Walking through a nanobody design against a PRC-barrel domain protein

The target is a PRC-barrel domain-containing protein from Eubacteriales, and the sequence used may be one domain of it. The binder is a nanobody of 116 residues, numbered sequentially along the chain rather than by an antibody scheme.

Target sequence: MELELHSLNAMRSMEVIDILTGTKIGFIKDFKIDCDENKIVALILPGEIKSWFAKEDEKEILWSDIVKIGTDVILVKAKDKDKVNANNV
Starting nanobody: QVQLQESGGGLVQAGGSLRLSCAASGNVSSDDFMGWYRQAPGKEREFVAGIIGEETFYADSVKGRFTISRDNAKNTVYLQMNSLKPEDTAVYYCAAIVLAPTQTYWGQGTQVTVSS

The predicted pose of the binder on its target:
């Protein structure tokens, strides 16, 4: 494992790419923090528009689903509802 | 600019083996992600296996049967497919996700057909 340090602001400027589809999913909007354990648990990305008038649901990508944090890009496994991965752990 | 050339597809009986190759030309290194995806008729394209550096990733449906590897000297990624099943029948696509500048490249696909 290669050790590298990034600020949260630097990570927000990196493009997030889903290896399961090979497509870009955008940039980090926010981070979810477990304040009891003092750790980042997830990345929050903008959601897709579900219909013309539906509010977007934000995407949550668990920290454990990060594949690689590079200089300009973050590779992830973006799970829809994560039911498949829960069955395969 | 990256170009990907797949080879190794074909017809094989269930229980058999095939080895797919994906040769990359252009600016692709071992620090970039390369992977295999497949699409059966009437289905969405799905992830099969991927490699970045020394790390490998597999869809659960192929774990234990398929092995991805990379020959950095040839800039080529291989997919060894063992214990093939009819449900493995699909067009297999190679993809490269180059990290700097970020770009995804796709091959043209190679047909794998597993007969019972």
């Amino acid at each position: 494992m290669e050790l590298e340090l990034h600020s949260l602001n630097a990570m927000r400027s990196m493009e997030v790419i889903d290896i399961l589809t090979g497509t870009k999913i955008g940039f980090i909007k926010d981070f979810k923090i477990d304040c009891d354990e003092n750790k980042i648990v997830a990345l929050i990305l903008p959601g897709e528009i579900k219909s013309w008038f539906a509010k977007e649901d934000e995407k949550e990508i668990l920290w454990s689903d990060i594949v690689k944090i590079g200089t300009d890009v973050i590779l992830v496994k973006a799970k829809d509802k994560d039911k498949v991965n829960a069955n395969n752990v | 600019q990256v170009q990907l050339q797949e080879s190794g597809g074909g017809l094989v009986q269930a229980g058999g083996s095939l080895r797919l190759s994906c040769a990359a030309s252009g600016n692709v290194s071992s620090d970039d992600f390369m992977g295999w995806y497949r699409q059966a008729p009437g289905k969405e394209r799905e992830f099969v296996a991927g490699i970045i550096g020394e790390e490998t990733f597999y869809a659960d449906s192929v774990k234990g049967r398929f092995t991805i590897s990379r020959d950095n000297a040839k800039n080529t990624v291989y997919l060894q497919m063992n214990s093939l099943k009819p449900e493995d029948t699909a067009v297999y696509y190679c993809a490269a996700i180059v990290l700097a500048p970020t770009q995804t490249y796709w091959g043209q696909g190679t047909q794998v057909t597993v007969s019972s």

The site on the target combines strands (Glu15, Ile17, Asp18, Gly22, Lys24, Val67, Lys68, Val73, Leu75) with loops (Ile19, Leu20, Thr21, Gly70, Asp72, Lys77, Asn88). It is a largely greasy surface of isoleucine, leucine and valine, edged by lysines and a few acidic residues.

In the starting model, the binder's Phe33, in CDR1, lay against target Ile19 and Leu75. From CDR2, binder Ile52 met target Lys68, and binder Phe57 covered target Ile19 and Val67. In CDR3, binder Ile97 touched target Ile17 and Ile19, Leu99 touched target Val73 and Leu75, and Thr102 touched target Val73. The framework contributed too: binder Tyr37 hydrogen-bonded to the backbone of target Ile19 and rested on Thr21, Phe47 sat on target Leu20, and Asp60 sat against target Asn88.

Structures and outcomes alike were computed, not measured, so every binding effect described here is a prediction, and whether any of these designs really binds is unknown. Each round was compared with the incumbent, the best design up to that point, which at first was the starting nanobody.

Round 1. The substitutions were p.Phe33Leu and p.Thr104Ser, and the pair made a much poorer predicted binder. Phe33 had covered target Ile19 and Leu75, while Thr104, in CDR3, had only grazed target Gly22. The model of the variant was too uncertain to show what replaced those contacts. Leucine is still greasy but lacks the flat aromatic ring, which may be part of the loss. The starting design remained the incumbent.

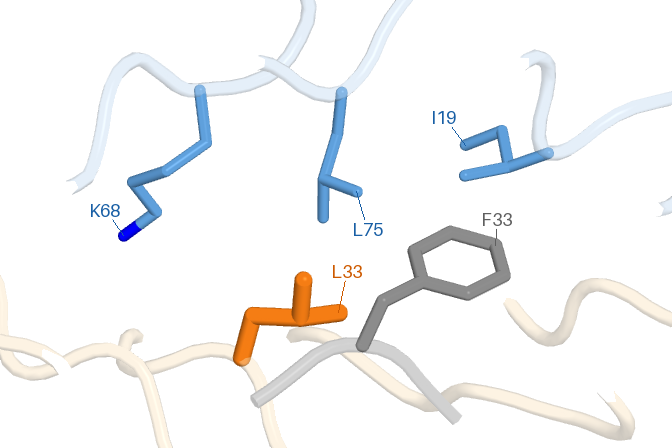
Close-up of p.Phe33Leu, with the old side chain in gray, the new one in orange, and target residues Ile19, Lys68 and Leu75 in blue. The close-ups each come from a single predicted structure, whose polar contacts are dashed; the text goes by what most predictions agree on, which may be fewer bonds.

Round 2. Three substitutions came together: p.Phe33Asp, p.Thr102Val and p.Thr104Trp. Their predicted effect was strongly negative. The old Phe33 had met target Ile19 and Leu75, Thr102 had met target Val73, and Thr104 had lightly touched target Gly22. No new contacts could be read with confidence. A likely contributor is aspartate, whose negative charge is a poor match for two greasy target residues, but the three changes cannot be separated. The incumbent stayed.

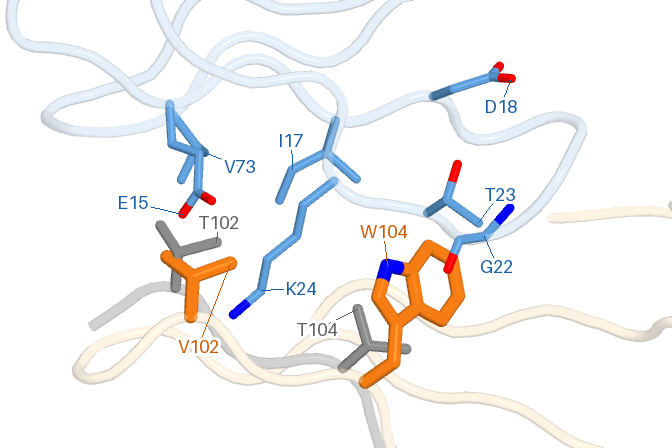
Close-up of p.Thr102Val and p.Thr104Trp, with target residues including Gly22, Lys24 and Val73.

Round 3. With p.Ile52Val, p.Phe57Val and p.Thr104Asn in place, the design was a poorer predicted binder. Ile52 had rested on target Lys68 and Phe57 on target Ile19 and Val67, with Thr104 close to target Gly22. Both valines are greasy but smaller than what they replaced, so they probably covered less of the target. The variant's own contacts were not clear enough to confirm this. Nothing was carried forward.

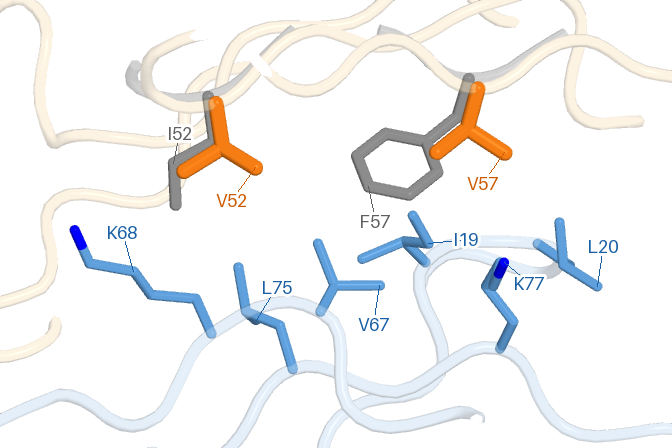
Close-up of p.Phe57Val and p.Ile52Val, with target residues including Ile19, Val67 and Lys68.

Round 4. Here p.Ile52Gln was paired with p.Leu99Phe, and the predicted effect was negative. Ile52 had sat against target Lys68, and Leu99, in CDR3, had filled the space beside target Val73 and Leu75. Phenylalanine is as greasy as leucine but bulkier, so size rather than polarity may have been the difficulty at position 99. The new side chains could not be placed reliably, and the glutamine may have contributed. The incumbent was unchanged.

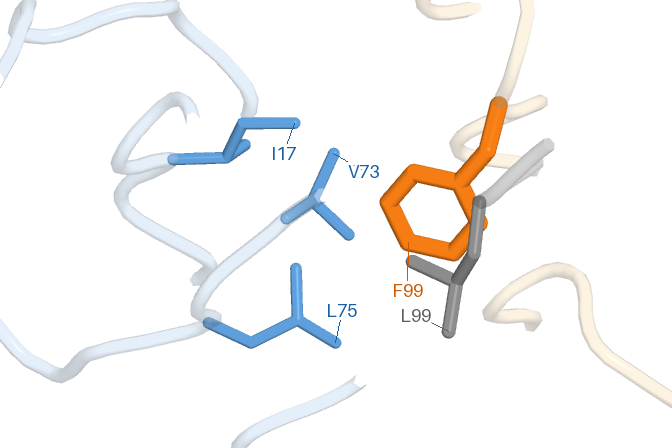
Close-up of p.Leu99Phe, with target residues Ile17, Val73 and Leu75.

Round 5. This variant carried p.Phe33Asp, p.Ile52Asn and p.Leu99Tyr, and it was a much poorer predicted binder than the incumbent. Three greasy contacts were altered at once: Phe33 on target Ile19 and Leu75, Ile52 on target Lys68, and Leu99 on target Val73 and Leu75. Each replacement brought a polar or charged group to a place where a purely greasy side chain had been, which plausibly explains the size of the drop. The resulting contacts were unresolved, and the starting design stood.

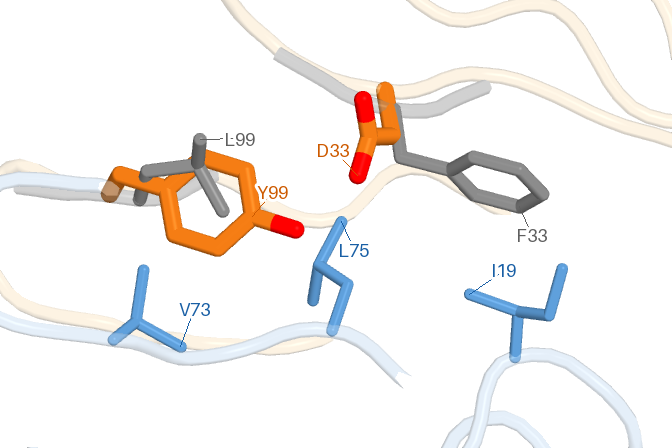
Close-up of p.Phe33Asp and p.Leu99Tyr laid onto the earlier design's pose, with target residues Ile19, Val73 and Leu75.

Round 6. The set was p.Phe33Pro, p.Ile52Gly and p.Phe57Arg; it gave a large predicted loss. Before the change, Phe33 and Phe57 had both touched target Ile19, with Phe33 also reaching target Leu75 and Phe57 reaching target Val67, while Ile52 had lain on target Lys68. Glycine has no side chain to offer and arginine is charged, so much of the greasy cover was probably lost. The model did not settle on a dependable arrangement. The incumbent held its place.

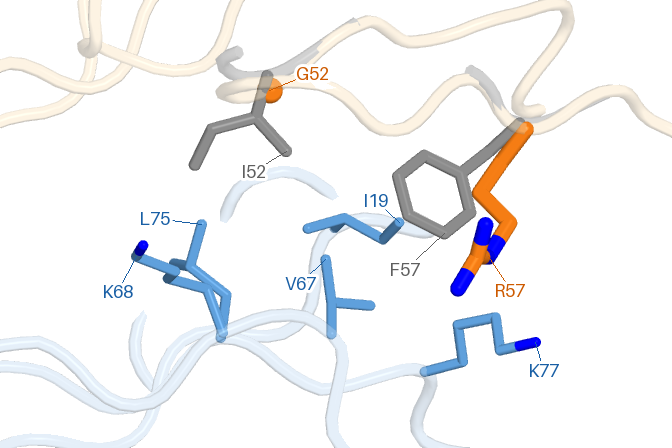
Close-up of p.Phe57Arg and p.Ile52Gly laid onto the earlier design's pose, with target residues including Ile19, Val67 and Lys68.

Round 7. The substitutions p.Glu55Gln, p.Thr56Leu and p.Thr102Val together produced a better predicted binder, which became the new incumbent. Glu55, in CDR2, had only brushed target Val67; Gln55 hydrogen-bonded to that residue's backbone. Val102 kept the contact with target Val73 and added target Ile17, a reasonable match of greasy with greasy. Residue 56 had no steady target contact before or after. Valine at 102 had also appeared in the losing set of round 2, so its value cannot be judged apart from its companions.

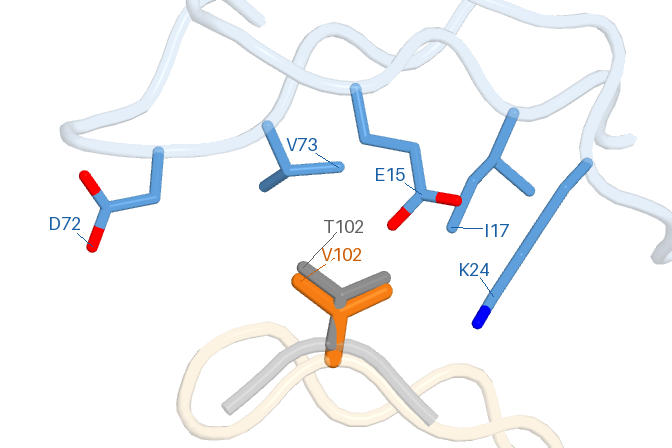
Close-up of p.Thr102Val, with target residues including Glu15, Ile17 and Val73.

Round 8. Next came p.Ile52Trp with p.Thr104Ser, for which the predicted effect was strongly negative. In the new incumbent, Ile52 still rested on target Lys68, and Thr104 now hydrogen-bonded to the backbone of target Gly22. Tryptophan is far larger than isoleucine and may not have fitted there. Serine keeps the hydroxyl group of threonine, so the hydrogen bond was not ruled out by chemistry, but the variant's contacts could not be read. The round 7 design stayed on as the incumbent.

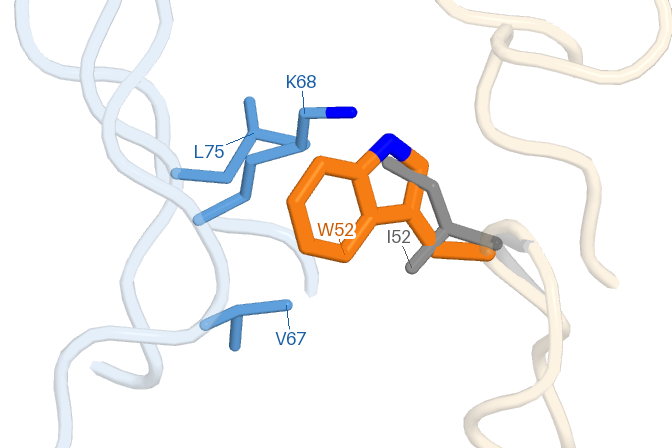
Close-up of p.Ile52Trp laid onto the earlier design's pose, with target residues Val67, Lys68 and Leu75.

Round 9. When p.Phe33Thr and p.Ile97Leu were made together, the result was a much poorer predicted binder. Phe33 had been covering target Ile19, and Ile97, in CDR3, had touched target Ile17 and Ile19. Threonine is smaller and more polar than phenylalanine, a likely handicap against isoleucine. Leucine has the same greasy character and size as isoleucine but a different shape, and its share of the loss is unknown. No trustworthy new contacts emerged, and the incumbent was kept.

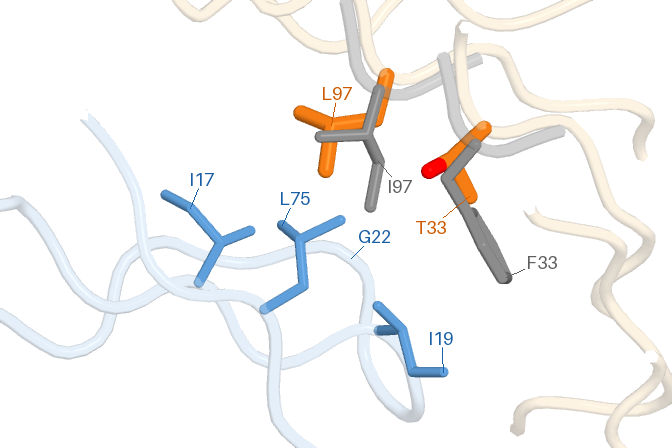
Close-up of p.Ile97Leu and p.Phe33Thr, with target residues including Ile17, Ile19 and Leu75.

Round 10. Two substitutions, p.Phe33Asn and p.Thr104Pro, were tested, and predicted binding fell sharply. The incumbent had Phe33 on target Ile19 and a hydrogen bond from the Thr104 side chain to the backbone of target Gly22. Proline has no hydroxyl group and so cannot make that side-chain bond, while asparagine put a polar group where an aromatic ring had been. Either could have hurt, and the uncertain model does not say which. The incumbent remained in force.

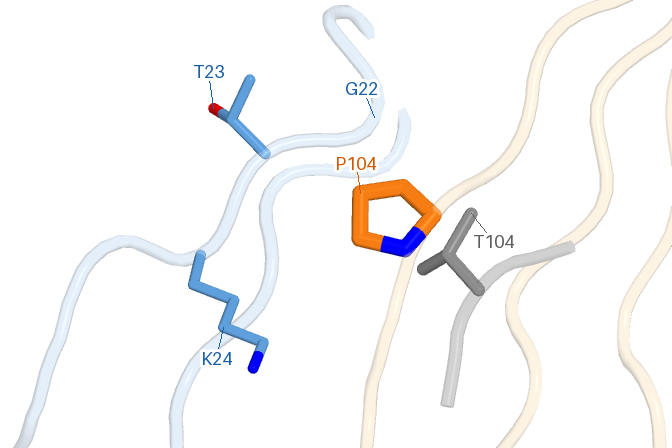
Close-up of p.Thr104Pro, with target residues Gly22, Thr23 and Lys24.

Round 11. With p.Leu56Thr and p.Val102Ala, the design was predicted to bind about as well as the incumbent. Residue 56 again had no steady target contact, whether leucine or threonine. Ala102 kept its touch on target Val73 but gave up target Ile17, as might be expected of a smaller side chain. That lost contact brought no clear penalty in this pairing. With no gain to carry forward, the incumbent kept Leu56 and Val102.

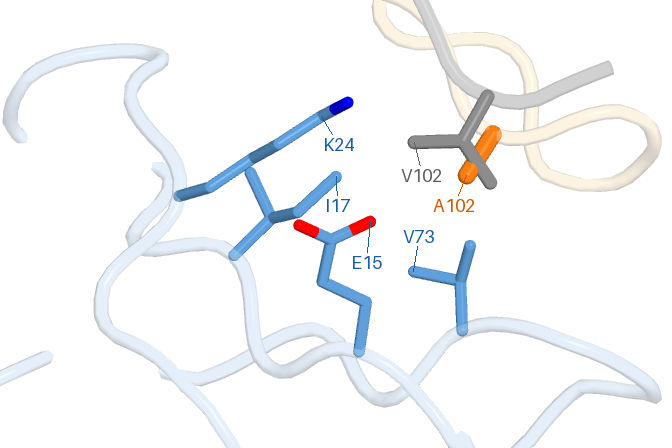
Close-up of p.Val102Ala, with target residues including Ile17 and Val73.

Round 12. The pair p.Asp31Ser and p.Thr104Pro made a poorer predicted binder. Asp31, in CDR1, had lightly touched target Lys68, and Ser31 had no steady contact. Pro104 lost the hydrogen bond to the backbone of target Gly22, as a residue without a hydroxyl must, and rested on target Lys24 instead. There were gains elsewhere, with binder Val102 meeting target Asp72 and binder Trp106 meeting target Gly22, yet they did not make up the difference. The incumbent was retained.

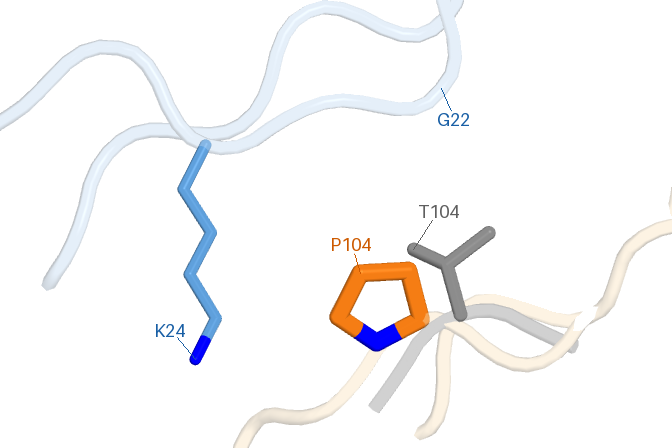
Close-up of p.Thr104Pro, with target residues Gly22 and Lys24.

Round 13. For p.Phe33Ser combined with p.Ile97Thr, the predicted effect was negative and large. Phe33 had covered target Ile19, and Ile97 had touched target Ile17 and Ile19. Both replacements are smaller and carry a hydroxyl group, so the binder probably offered less greasy surface to those isoleucines. The variant's placement was too doubtful to show more. The incumbent was not displaced.

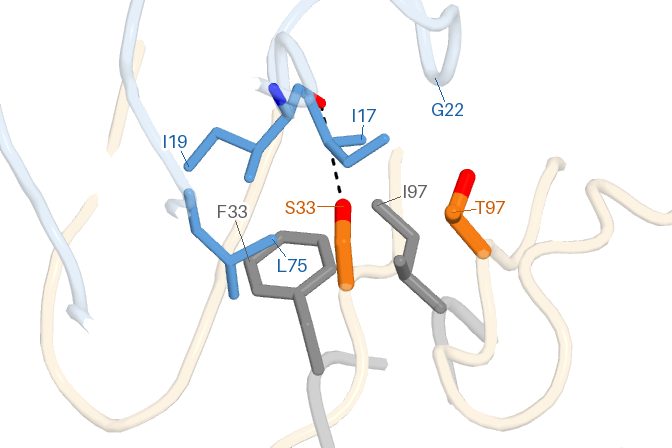
Close-up of p.Ile97Thr and p.Phe33Ser, with target residues including Ile17, Ile19 and Leu75.

Round 14. The substitutions were p.Ser29Gly, in CDR1, and p.Pro101Leu, in CDR3; the pair was a better predicted binder and took over as the incumbent. Neither position had a steady target contact before or after. The changes appeared at their neighbors: binder Ile97 gained target Leu75, while binder Val102 gained target Glu15 and a hydrogen bond from its own backbone to target Lys24, giving up target Ile17. Replacing proline may have let CDR3 settle differently, but the contacts do not prove it or divide the credit.

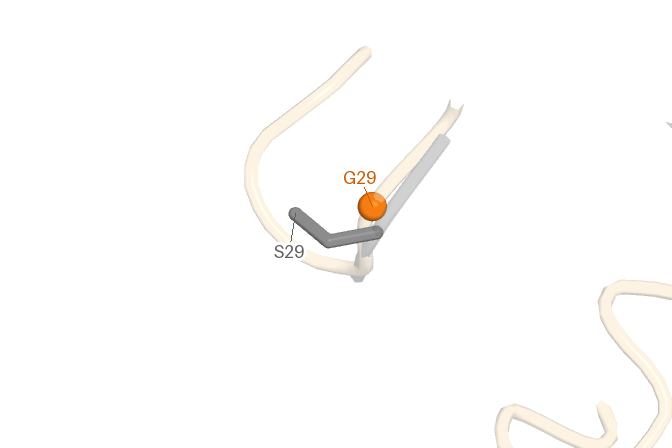
Close-up of p.Ser29Gly, with no target residue close enough to be drawn.

Round 15. Against this new incumbent, p.Phe57Ile and p.Ile97Gly gave a much poorer predicted binder. Phe57 had been touching target Ile19, Val67 and Lys77, and Ile97 had been touching target Ile17, Ile19 and Leu75. Glycine has no side chain with which to cover those three greasy residues, a probable cause of at least part of the loss. Isoleucine at 57 stayed greasy but gave up the aromatic ring. The new contacts were not resolved, and the incumbent stood.

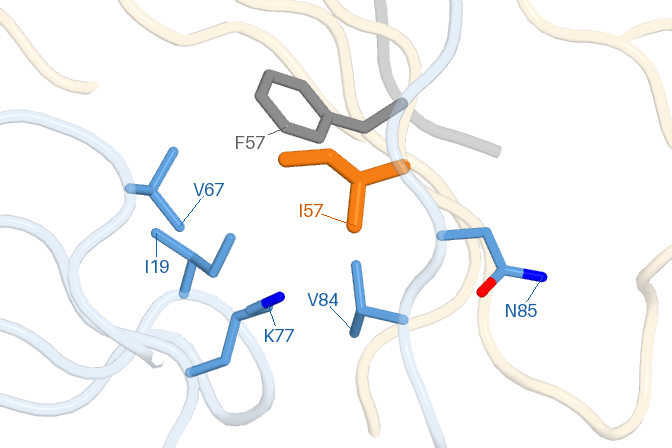
Close-up of p.Phe57Ile, with target residues including Ile19, Val67 and Lys77.

Round 16. Predicted binding dropped heavily when p.Phe33Asn and p.Leu99Ala were introduced. This time the contacts were readable. Asn33 made only slight contact with target Ile19 and Leu75, where Phe33 had sat firmly on Ile19. Ala99 still met target Val73 but no longer reached target Lys68 or Leu75, and binder Phe57 lost its contact with target Lys77. Less greasy surface at 33 and 99 is the simplest explanation. The incumbent went on unchanged.

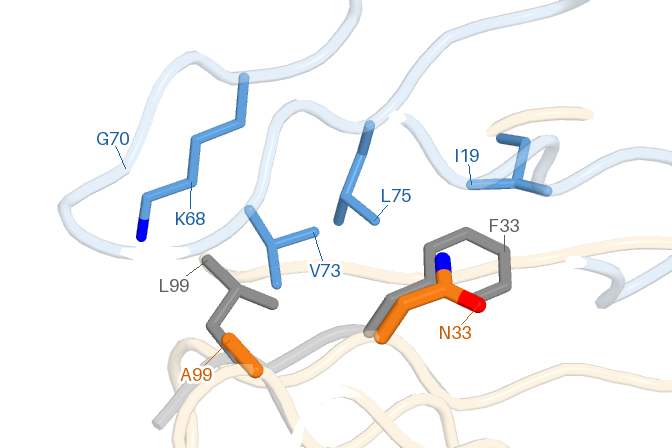
Close-up of p.Leu99Ala and p.Phe33Asn, with target residues including Ile19, Val73 and Leu75.

Round 17. The combination of p.Asp31Arg and p.Phe33Pro was predicted to be far weaker than the incumbent. Arg31 lost the light touch Asp31 had on target Lys68, and Pro33 only skimmed target Leu75 instead of covering Ile19. The surroundings moved as well. Binder Ile52 left target Lys68 for Ile19 and Leu75, Gln55 lost its hydrogen bond to the backbone of target Val67, and Ile97 lost target Ile19. Without the aromatic ring at 33, the neighboring loops may have been poorly held. The incumbent survived.

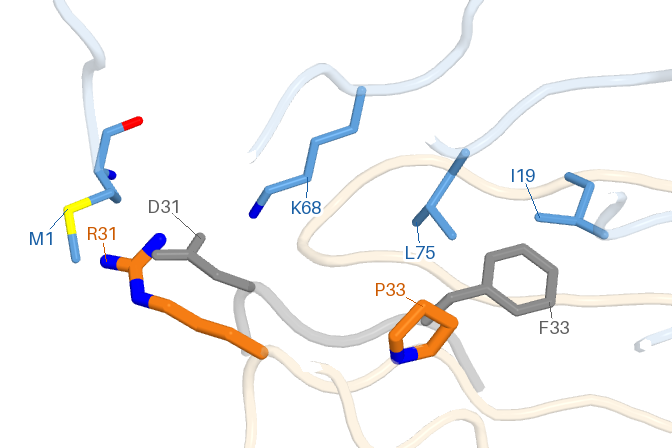
Close-up of p.Phe33Pro and p.Asp31Arg, with target residues including Ile19, Lys68 and Leu75.

Round 18. Substituting p.Phe57Lys and p.Leu99Gly led to a much poorer predicted binder. Lys57 still reached target Ile19 and Val67, but it placed a positive charge close to target Lys77, and repulsion between like charges probably counted against it. Gly99 made only faint contact with target Asp72 and Val73, where Leu99 had met target Lys68, Val73 and Leu75. The whole binder also shifted on the target, so the loss cannot be pinned to one residue. The incumbent was kept.

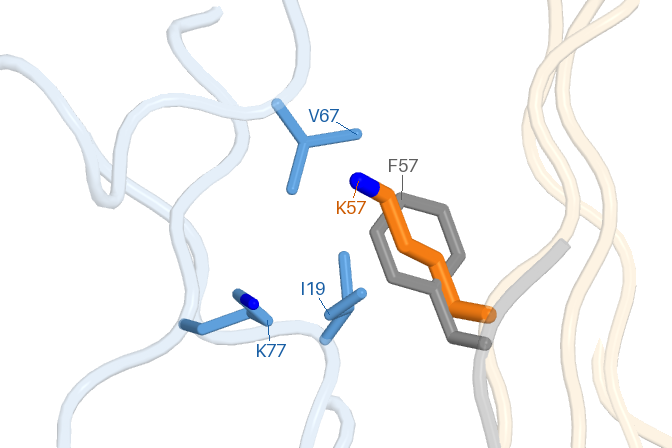
Close-up of p.Phe57Lys, with target residues Ile19, Val67 and Lys77.

Round 19. The substitutions p.Gly29Leu, in CDR1, and p.Ala100Ser, in CDR3, left predicted binding about level with the incumbent. Neither residue had a steady target contact before or after, which is consistent with so small an effect. The incumbent was therefore not replaced.

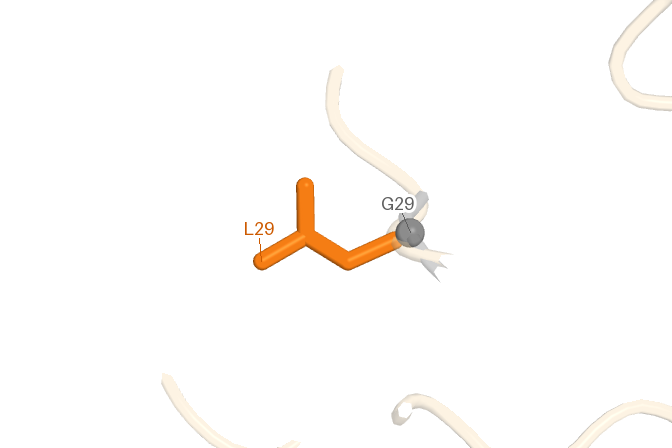
Close-up of p.Gly29Leu, with no target residue close enough to be drawn.

The best design overall was the one from round 14. It differs from the starting nanobody by p.Ser29Gly, p.Glu55Gln, p.Thr56Leu, p.Pro101Leu and p.Thr102Val, and it was predicted to be a far better binder than the start, with moderate confidence in its modelled interface.

Final nanobody: QVQLQESGGGLVQAGGSLRLSCAASGNVGSDDFMGWYRQAPGKEREFVAGIIGEQLFYADSVKGRFTISRDNAKNTVYLQMNSLKPEDTAVYYCAAIVLALVQTYWGQGTQVTVSS

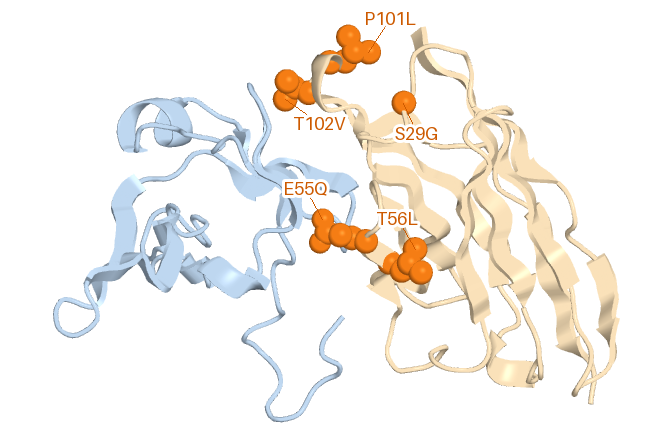
The whole final complex, with the target in pale blue, the binder in pale orange, and the side chains that differ from the start as orange spheres.

What this target wants from a binder, as far as the predictions go, is a continuous greasy surface with a few well-placed hydrogen bonds. Binder position 33 favors phenylalanine against target Ile19: leucine, aspartate, proline, threonine, asparagine and serine all appeared in much poorer designs. Position 57 also favors phenylalanine, over target Ile19, Val67 and Lys77. Valine, isoleucine, arginine and lysine all accompanied losses there, and a positive charge near Lys77 looks especially unwise.

Binder positions 97 and 99 favor isoleucine and leucine, set against target Ile17, Ile19, Val73 and Leu75. Smaller side chains lost out at both, and so did larger aromatic ones at 99. Position 52 favors isoleucine beside target Lys68; smaller, polar and much bulkier replacements all came with poorer predictions. These lessons carry a caution, because every substitution was made in company and none was tested alone.

At binder position 104, threonine is favored for its side-chain hydrogen bond to the backbone of target Gly22. Proline cannot make that bond, and serine, asparagine and tryptophan also appeared only in losing sets. Glutamine at 55, bonding to the backbone of target Val67, belonged to a successful set and is worth keeping, though its own share is unproven. Position 102 looks more forgiving: valine is in the best design, but alanine did about as well in one pairing.

Positions 29, 56, 100 and 101 had no steady target contact, yet changes at 29 and 101 came with a gain, so residues away from the interface can still matter. Framework residues Tyr37 and Phe47 kept their contacts in the final model but were never varied, so how much they matter remains untested. The predictions favor keeping the greasy core intact, avoiding charge or lost bulk within it, and exploring around its edges.